# Tuning a nanobody against UmuD

UmuD is a bacterial protein that, after cleavage, forms part of DNA polymerase V, an enzyme that copies damaged DNA. The site addressed here is a patch of largely hydrophobic strands bordered by more polar loops.

Target sequence: MASEKGLYVTEIIPYEQHTHIECQLLLQRAPAGFPSPGDDYIDKTLDLNELVIKHPAATFFLRVQGESMKDAGIFDGDILVVDRSLEAVSNDIVVAVLNGDLVVKKLEITNDSRIRLVASNSSYTPIEITQDMKFEIWGVVTYSLHPHKFKRIP

Starting nanobody sequence: QVQLQESGGGLVQAGGSLRLSCAASGSLSSFITTGWYRQAPGKEREFVATIISVGYTNYADSVKGRFTISRDNAKNTVYLQMNSLKPEDTAVYYCAVGRGIVTQPPEAYRYWGQGTQVTVSS

Predicted structure:
């Protein structure tokens, strides 16, 4: 039996808004690019909640462990932003229930409408969804948060 | 662009059966998910049943064992067979289709029918 770890969910946290914090977003407006004052590049503010939370009642944060999605930029210890109100289409990263287990995979829908769950890691075999499986898309992953300086998100 | 129209609703006594139909104006074979939802007065639209392209079906706990979803791509029709009906099944029933896989919340569907009333008398 292969004992490789997939990417698995360790915590599910519903979104609840507690704060509104606006920070400046630096934009490059002139790619032909003389040095310009910083105010030419800053023309709006950003609240991260407003950026990543499109449907608050359907948004959840999932803490994950494992390496099976590293080629999609999802790493051990990340927090995923998951929206349960979205239609899952081919090439989306999804959280799925598969035979009672909660898994994070890339969704593939072939031209003949077959459905596969694929790790973004070539070491893992795709799973084709068949009628005898218990299968549900739990939600669509829209963002991931990966810590660099602090190593872990509390 | 697809249009959906439900039919088969009506008044039925508790314990009875109805079969709802949903006719599509476009080809259903291009849609991965088809489903039925219902809305009772003063309540939000709730999940009833889905079927996806591999034939996988899912049902709300409140209807499991009593309702059966099916679709016939050749006839461009989605069906909901409702048996052992209860007064709490009274609602407007809507069919919906999605080009991808849809979770439970109705907000993910883009194509809805107009609805058909089902009333179950006690």
């Amino acid at each position: 039996m292969a004992s490789e770890k997939g990417l698995y969910v360790t915590e599910i946290i519903p979104y609840e808004q507690h704060t509104h914090i606006e920070c400046q977003l630096l934009l490059q407006r002139a790619p032909a690019g003389f040095p310009s004052p910083g105010d030419d590049y800053i023309d709006k503010t950003l609240d991260l909640n407003e950026l990543v939370i499109k449907h608050p009642a359907a948004t959840f944060f999932l803490r994950v462990q494992g390496e099976s999605m590293k080629d999609a930029g999802i790493f051990d210890g990340d927090i995923l932003v998951v929206d349960r109100s979205l239609e899952a289409v081919s090439n989306d990263i999804v959280v799925a229930v598969l035979n009672g287990d909660l898994v994070v995979k890339k969704l593939e829908i072939t031209n003949d409408s077959r459905i596969r769950l694929v790790a973004s890691n070539s070491s893992y075999t795709p799973i084709e969804i068949t009628q005898d499986m218990k299968f549900e898309i739990w939600g669509v992953v829209t963002y991931s948060l990966h810590p660099h300086k602090f190593k872990r998100i509390p | 662009q697809v249009q959906l129209q439900e039919s088969g609703g009506g008044l039925v006594q508790a314990g009875g059966s109805l079969r709802l139909s949903c006719a599509a104006s476009g080809s259903l074979s291009s849609f991965i998910t088809t489903g039925w939802y219902r809305q009772a007065p003063g309540k939000e639209r709730e999940f009833v049943a889905t079927i996806i392209s591999v034939g996988y079906t899912n049902y709300a706990d409140s209807v499991k064992g009593r309702f059966t979803i099916s679709r016939d791509n050749a006839k461009n029709t989605v069906y909901l067979q409702m048996n052992s009906l209860k007064p709490e099944d009274t609602a407007v029933y809507y069919c919906a289709v999605g080009r991808g896989i849809v979770t439970q919340p109705p907000e993910a569907y883009r194509y809805w029918g107009q609805g058909t009333q089902v009333t179950v008398s006690s």

Residues are numbered sequentially along each chain, not by an antibody scheme. At the start, the nanobody's third binding loop, CDR3, ran along the target loop from Arg84 to Ala88 and rested on strand residues Leu107, Ile115, Ile137 and Trp138. CDR1 met target Ile109, while CDR2 met target Ile115 and Phe135.

All structures and binding outcomes described here came from a structure prediction model, not from measurement. Each trial made one or more substitutions in the parent, meaning the best design so far, and was compared with it.

## Trial 1: Gly100Asn

Gly100 in CDR3, whose backbone formed a hydrogen bond with target Glu87, was replaced by asparagine. Predicted affinity fell sharply, and the parent was kept. The variant could not be placed reliably on the target. Glycine allows tight approaches and unusual backbone angles, and the loop may have needed either here.

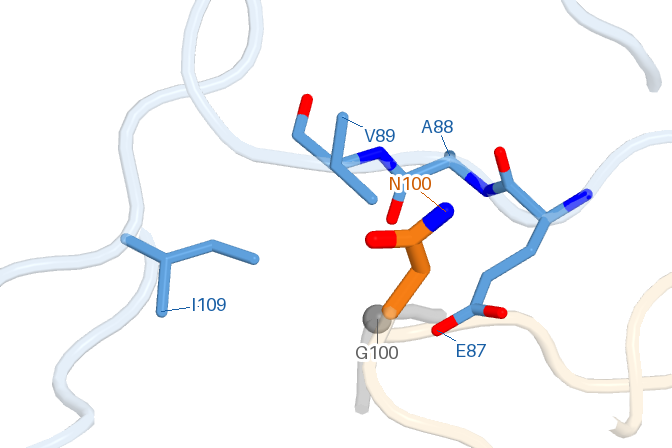
Gly100Asn laid onto the parent's pose, with the old residue in gray, the new one in orange and target Glu87, Ala88, Val89 and Ile109 in blue. Dashes in these pictures mark polar contacts in a single prediction; the text follows the consensus of the predictions, so the two can differ.

## Trial 2: Gln104Asn

Gln104 in CDR3 only grazed target Glu136, and asparagine offered the same amide on a shorter side chain. Predicted affinity fell, so the substitution was dropped. No dependable binding pose emerged. Shortening may have withdrawn the amide from the glutamate, although so faint a contact is a thin explanation.

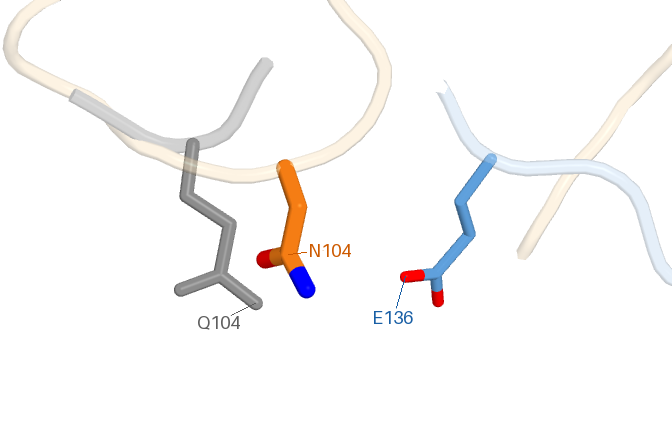
Gln104Asn shown with target Glu136.

## Trial 3: Tyr56Phe, Thr103Gly and Ala108Leu

Tyr56 in CDR2 lay against target Phe135 and hydrogen-bonded to its backbone. In CDR3, Thr103 bonded to the backbone of target Arg84 and touched Ile137 and Trp138, while Ala108 rested on target Ser85. They became phenylalanine, glycine and leucine, respectively.

The combination brought a large fall in predicted affinity and was discarded. Its position on the target was uncertain. Lost hydroxyl groups, a looser loop or leucine's bulk could each have contributed, and the trial could not separate them.

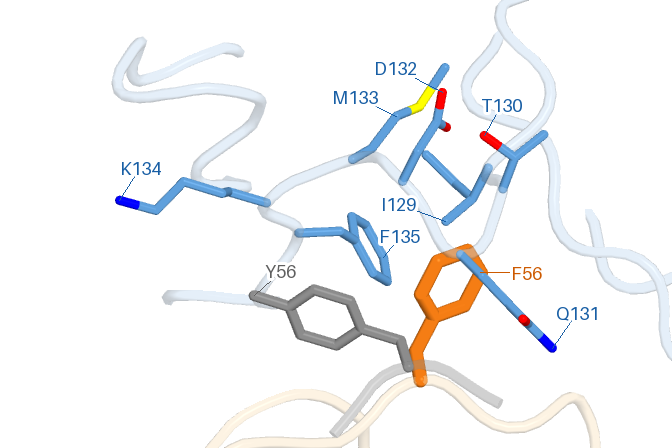
Tyr56Phe overlaid on the parent's pose, beside the target stretch from Ile129 to Phe135.

## Trial 4: Ile32Asn

Asparagine took the place of Ile32 in CDR1, which leaned on target Ile109. Predicted affinity fell steeply, leaving the parent in place. The model settled on no convincing complex. Asparagine is not much smaller than isoleucine, so polarity was the likelier problem: an amide facing a hydrocarbon side chain gives up water without gaining a hydrogen bond.

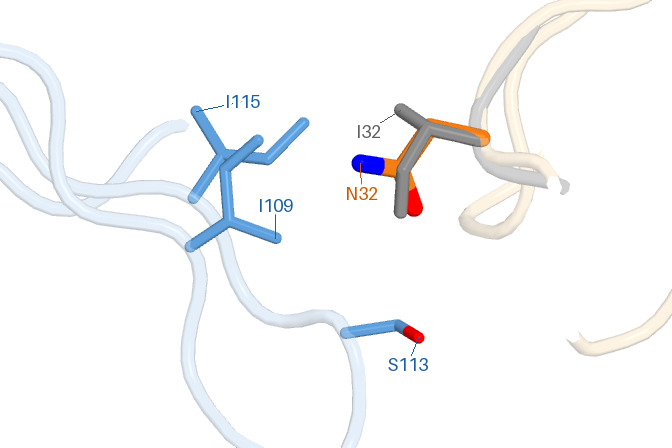
Ile32Asn laid onto the parent's pose near target Ile109, Ser113 and Ile115.

## Trial 5: Ile101His

Ile101 in CDR3 nestled among target Leu107, Ile115 and Ile137, and its backbone hydrogen-bonded with that of target Ala88. With histidine there, predicted affinity fell far below that of the parent, which was retained. There was no trustworthy pose to inspect, but a flat, polar ring probably suited this aliphatic cluster poorly.

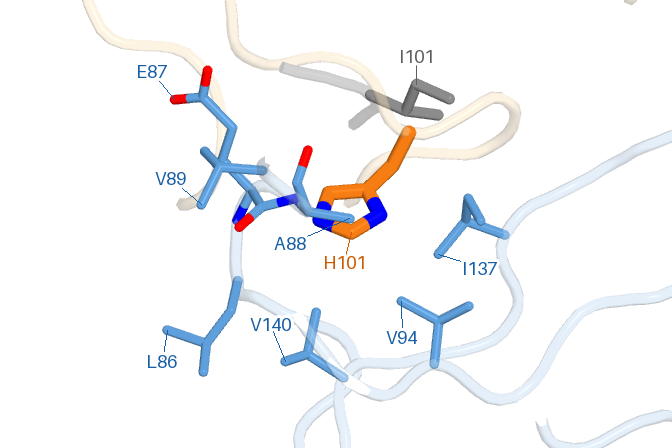
Ile101His superimposed on the parent's pose, with target residues including Glu87, Ala88, Val94 and Ile137.

## Trial 6: Thr103Leu

Nanobody Thr103 combined a hydrogen bond to the backbone of target Arg84 with packing against Ile137 and Trp138. Changing it to leucine caused a large fall in predicted affinity, and threonine stayed. The variant lacked a reliable pose. Leucine is both bulkier and without a hydroxyl, so crowding or the missing bond could have been responsible.

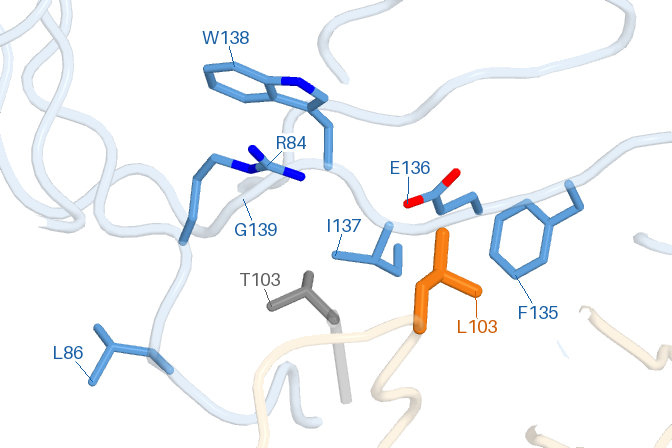
Thr103Leu laid onto the parent's pose, with nearby target residues including Arg84, Ile137 and Trp138.

## Trial 7: Thr103Val

The same threonine, between target Arg84, Ile137 and Trp138, became valine, which has nearly the same shape but a methyl in place of the hydroxyl. Again predicted affinity fell sharply, and the parent stood. The binding pose was uncertain here too. Because size hardly changed, the result pointed to the hydroxyl and its backbone hydrogen bond, which leucine had also removed.

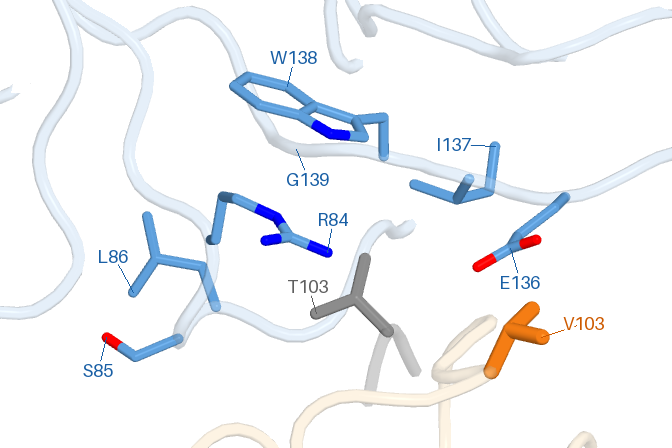
Thr103Val with target Arg84 to Leu86 and Glu136 to Gly139.

## Trial 8: Ile101Asn, Thr103Phe and Pro105Tyr

In CDR3, asparagine replaced Ile101, which sat on target Leu107, Ile115 and Ile137. Phenylalanine replaced Thr103, which bonded to the backbone of target Arg84, and tyrosine replaced Pro105, which lay against that arginine.

Predicted affinity fell a long way, and none of these substitutions was kept. The model could not position the variant with confidence. Earlier single substitutions made positions 101 and 103 plausible causes, but the effect of each change, including the tyrosine, remained unknown.

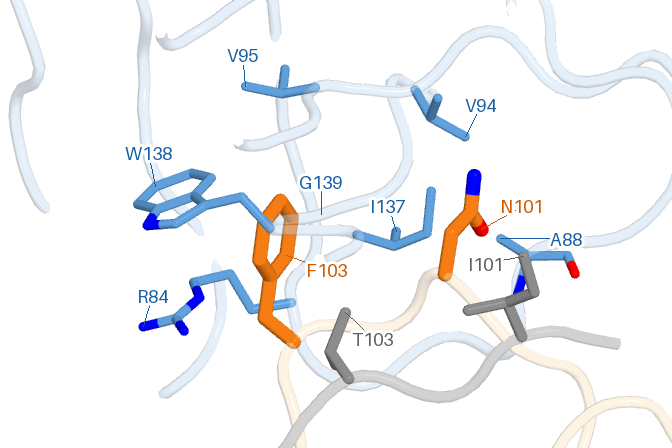
Ile101Asn and Thr103Phe overlaid on the parent's pose, with target residues including Arg84, Ala88, Ile137 and Trp138.

## Trial 9: Tyr56Asp

Nanobody Tyr56, which touched target Phe135 and bonded to its backbone, was exchanged for aspartate. A steep fall in predicted affinity followed, and the parent was unchanged. No credible pose was found. A short, charged side chain is costly to remove from water and was probably a poor neighbor for the phenylalanine ring.

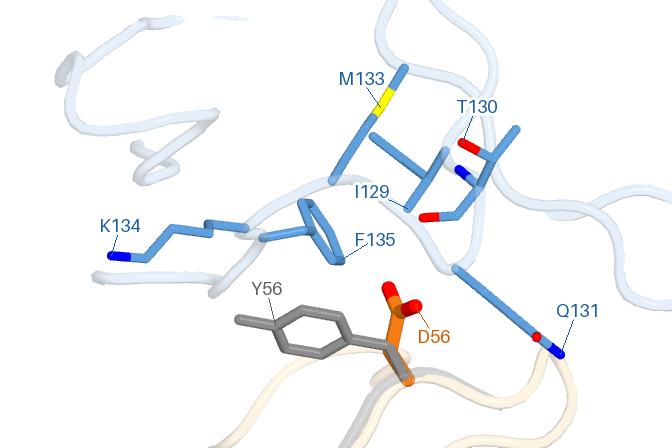
Tyr56Asp laid onto the parent's pose, near target residues including Ile129, Gln131, Met133 and Phe135.

## Trial 10: Gln104Arg

Nanobody Gln104, in marginal contact with target Glu136, was changed to arginine. Predicted affinity rose sharply, and this variant became the parent.

Arg104 formed a salt bridge with Glu136. Its length and positive charge likely turned a near miss into a useful interaction. That reading also fits trial 2, where the shorter, neutral asparagine fared worse than glutamine.

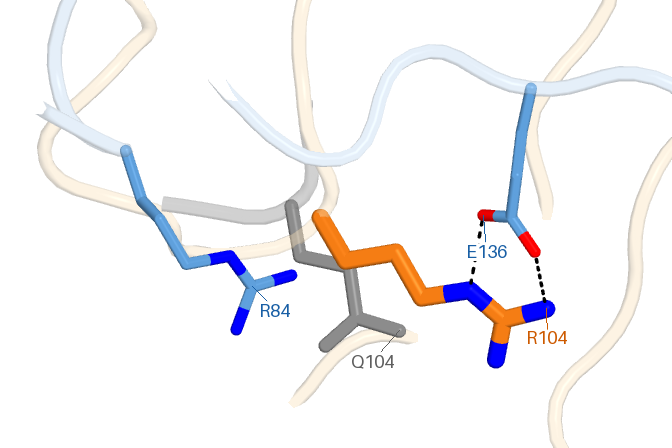
Gln104Arg with target Arg84 and Glu136.

## Trial 11: Tyr56Val

In the parent carrying Arg104, nanobody Tyr56 sat differently: it touched target Ile115, Ile129, Thr130 and Gln131 and hydrogen-bonded to the backbone of Ile129. When it became valine, predicted affinity rose, and the substitution was carried forward with Arg104.

Val56 rested against target Gln131 and Phe135. Elsewhere, nanobody Ile32 gained contact with target Ser113, nanobody Ser53 bonded to that serine's backbone, and nanobody Val54 reached target Ile115. A smaller residue may have let CDR1 and CDR2 settle closer. Aspartate was small too, so hydrophobic character probably also mattered, although it was tried in a different parent.

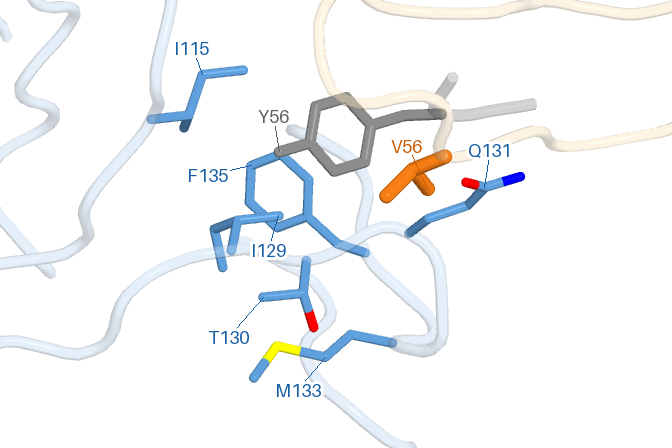
Tyr56Val among target residues including Ile115, Ile129, Gln131 and Phe135.

## Trial 12: Pro105Phe

Pro105 in CDR3, which lay against target Arg84, was replaced by phenylalanine. Predicted affinity held about level, so the parent was kept. The ring touched target Ala58 and Phe60 as well as Arg84, and nanobody Thr103 also gained packing against Arg84. Losing proline's rigidity may have offset the wider contact.

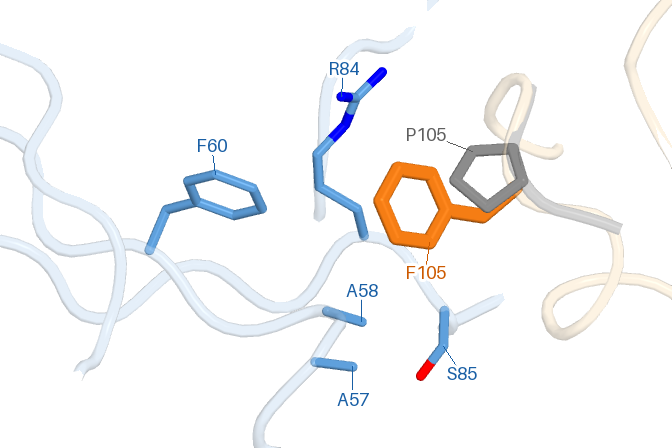
Pro105Phe with target Ala57, Ala58, Phe60, Arg84 and Ser85.

## Trial 13: Val54Thr

Val54 in CDR2, resting on target Ile115 and Ile129, became threonine. There was little change in predicted affinity, and valine stayed. Threonine touched the same target residues, suggesting that a small branched shape was sufficient here and a hydroxyl was tolerated.

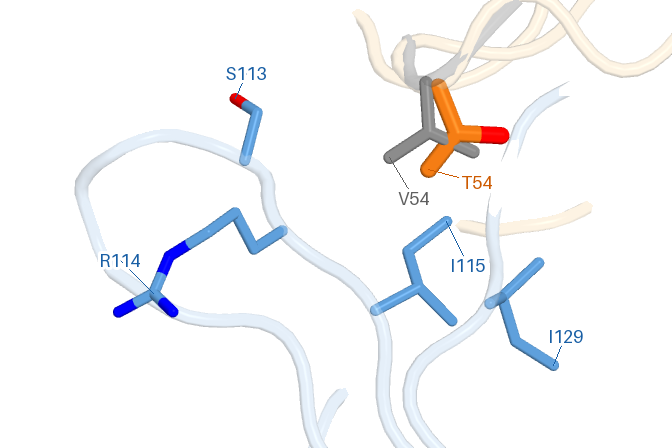
Val54Thr beside target Ser113, Arg114, Ile115 and Ile129.

## Trial 14: Tyr109Asn

Asparagine replaced Tyr109, a CDR3 residue with no consistent target contact. Predicted affinity was essentially unchanged, and the variant was not adopted. Asn109 had no lasting partner on the target either, which probably explains the tolerance. Nanobody Glu107 gained contact with target Ser85, without evident benefit.

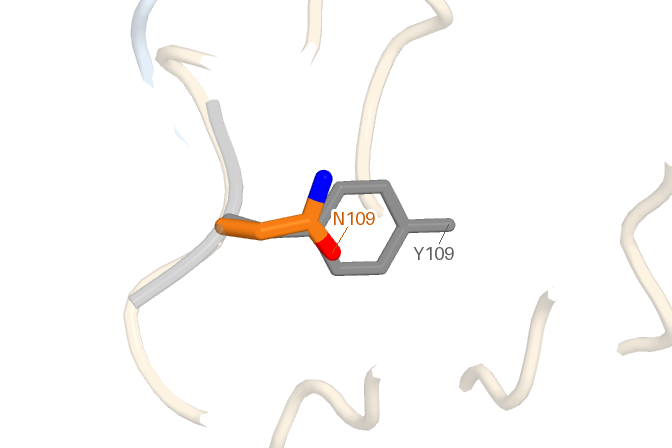
Tyr109Asn, with no target residue close enough to be drawn.

## Trial 15: Arg110Lys

Arg110 in CDR3 made no persistent contact with the target, and lysine preserved its positive charge. The substitution left predicted affinity about where it was, and the parent remained. Lys110 likewise did not engage the target steadily. Nanobody Val102 lost its contact with target Glu87, apparently at little cost.

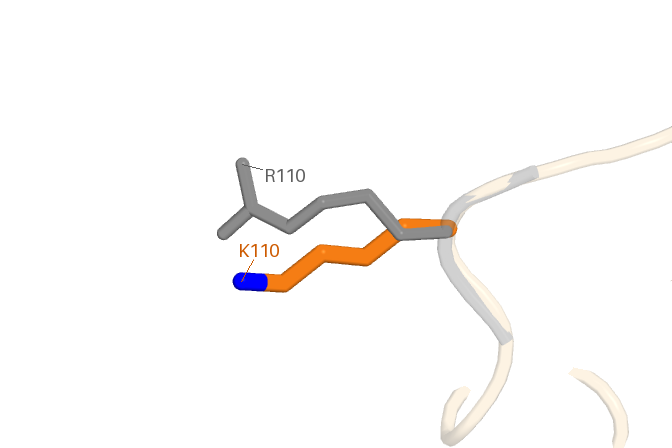
Arg110Lys, with no target residue near enough to appear.

## Trial 16: Gly98Ala, Pro105Phe and Tyr109Asn

In CDR3, Gly98 brushed target Glu87, Pro105 lay against target Arg84, and Tyr109 had no regular target partner. They became alanine, phenylalanine and asparagine, respectively. Predicted affinity rose, and all three were kept.

Ala98 still only skimmed Glu87, and Asn109 made no sustained contact. As in trial 12, Phe105 reached target Ala58, Phe60 and Arg84, and nanobody Thr103 pressed against Arg84, so the contacts do not explain the gain. Alanine may have steadied the loop, but it was never tried alone, and the other two substitutions were individually neutral. The credit belongs to the combination.

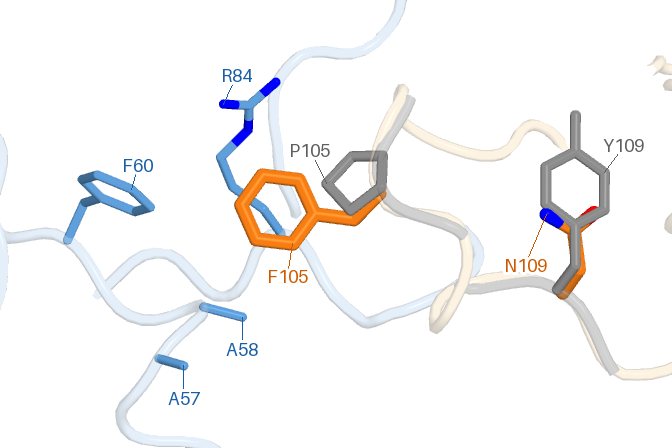
Pro105Phe and Tyr109Asn, shown with target Ala57, Ala58, Phe60 and Arg84.

## The final design and what the target favors

The best design carried Tyr56Val, Gly98Ala, Gln104Arg, Pro105Phe and Tyr109Asn. Its predicted affinity was far above that of the starting nanobody, and its interface was modelled with confidence.

Final sequence: QVQLQESGGGLVQAGGSLRLSCAASGSLSSFITTGWYRQAPGKEREFVATIISVGVTNYADSVKGRFTISRDNAKNTVYLQMNSLKPEDTAVYYCAVARGIVTRFPEANRYWGQGTQVTVSS

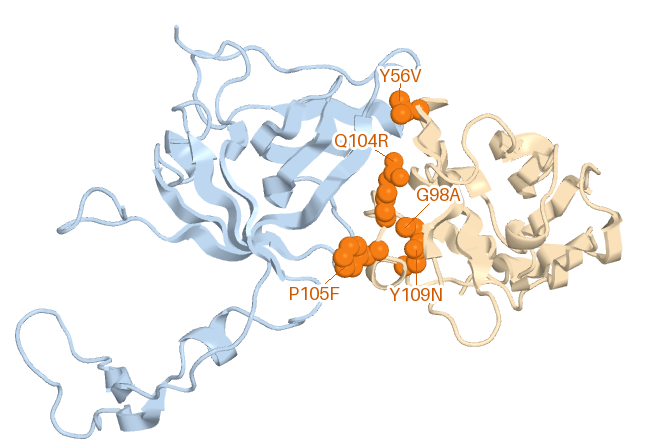
The whole final complex, with the target in pale blue, the nanobody in pale orange and the side chains that differ from the start as orange spheres.

The predictions favor an interface carried mainly by CDR3. On the binder, they call for glycine at 100 beside target Glu87, an aliphatic side chain at 101 against the hydrophobic strands, and threonine at 103 to bond with the backbone of target Arg84. Position 104 is best served by a long, positive side chain, with arginine reaching target Glu136.

Around that core, they favor a hydrophobic residue at binder position 32 against target Ile109, and a compact hydrophobic one at 56 against target Phe135. Binder positions 54, 109 and 110 tolerated the substitutions tried. Phenylalanine at 105 can reach target Ala58 and Phe60, but accompanied a predicted gain only alongside Ala98 and Asn109.

The predictions argue against polar residues at binder positions 32 and 101, asparagine at 100, aspartate at 56, a shorter side chain at 104, and removal of the hydroxyl at 103.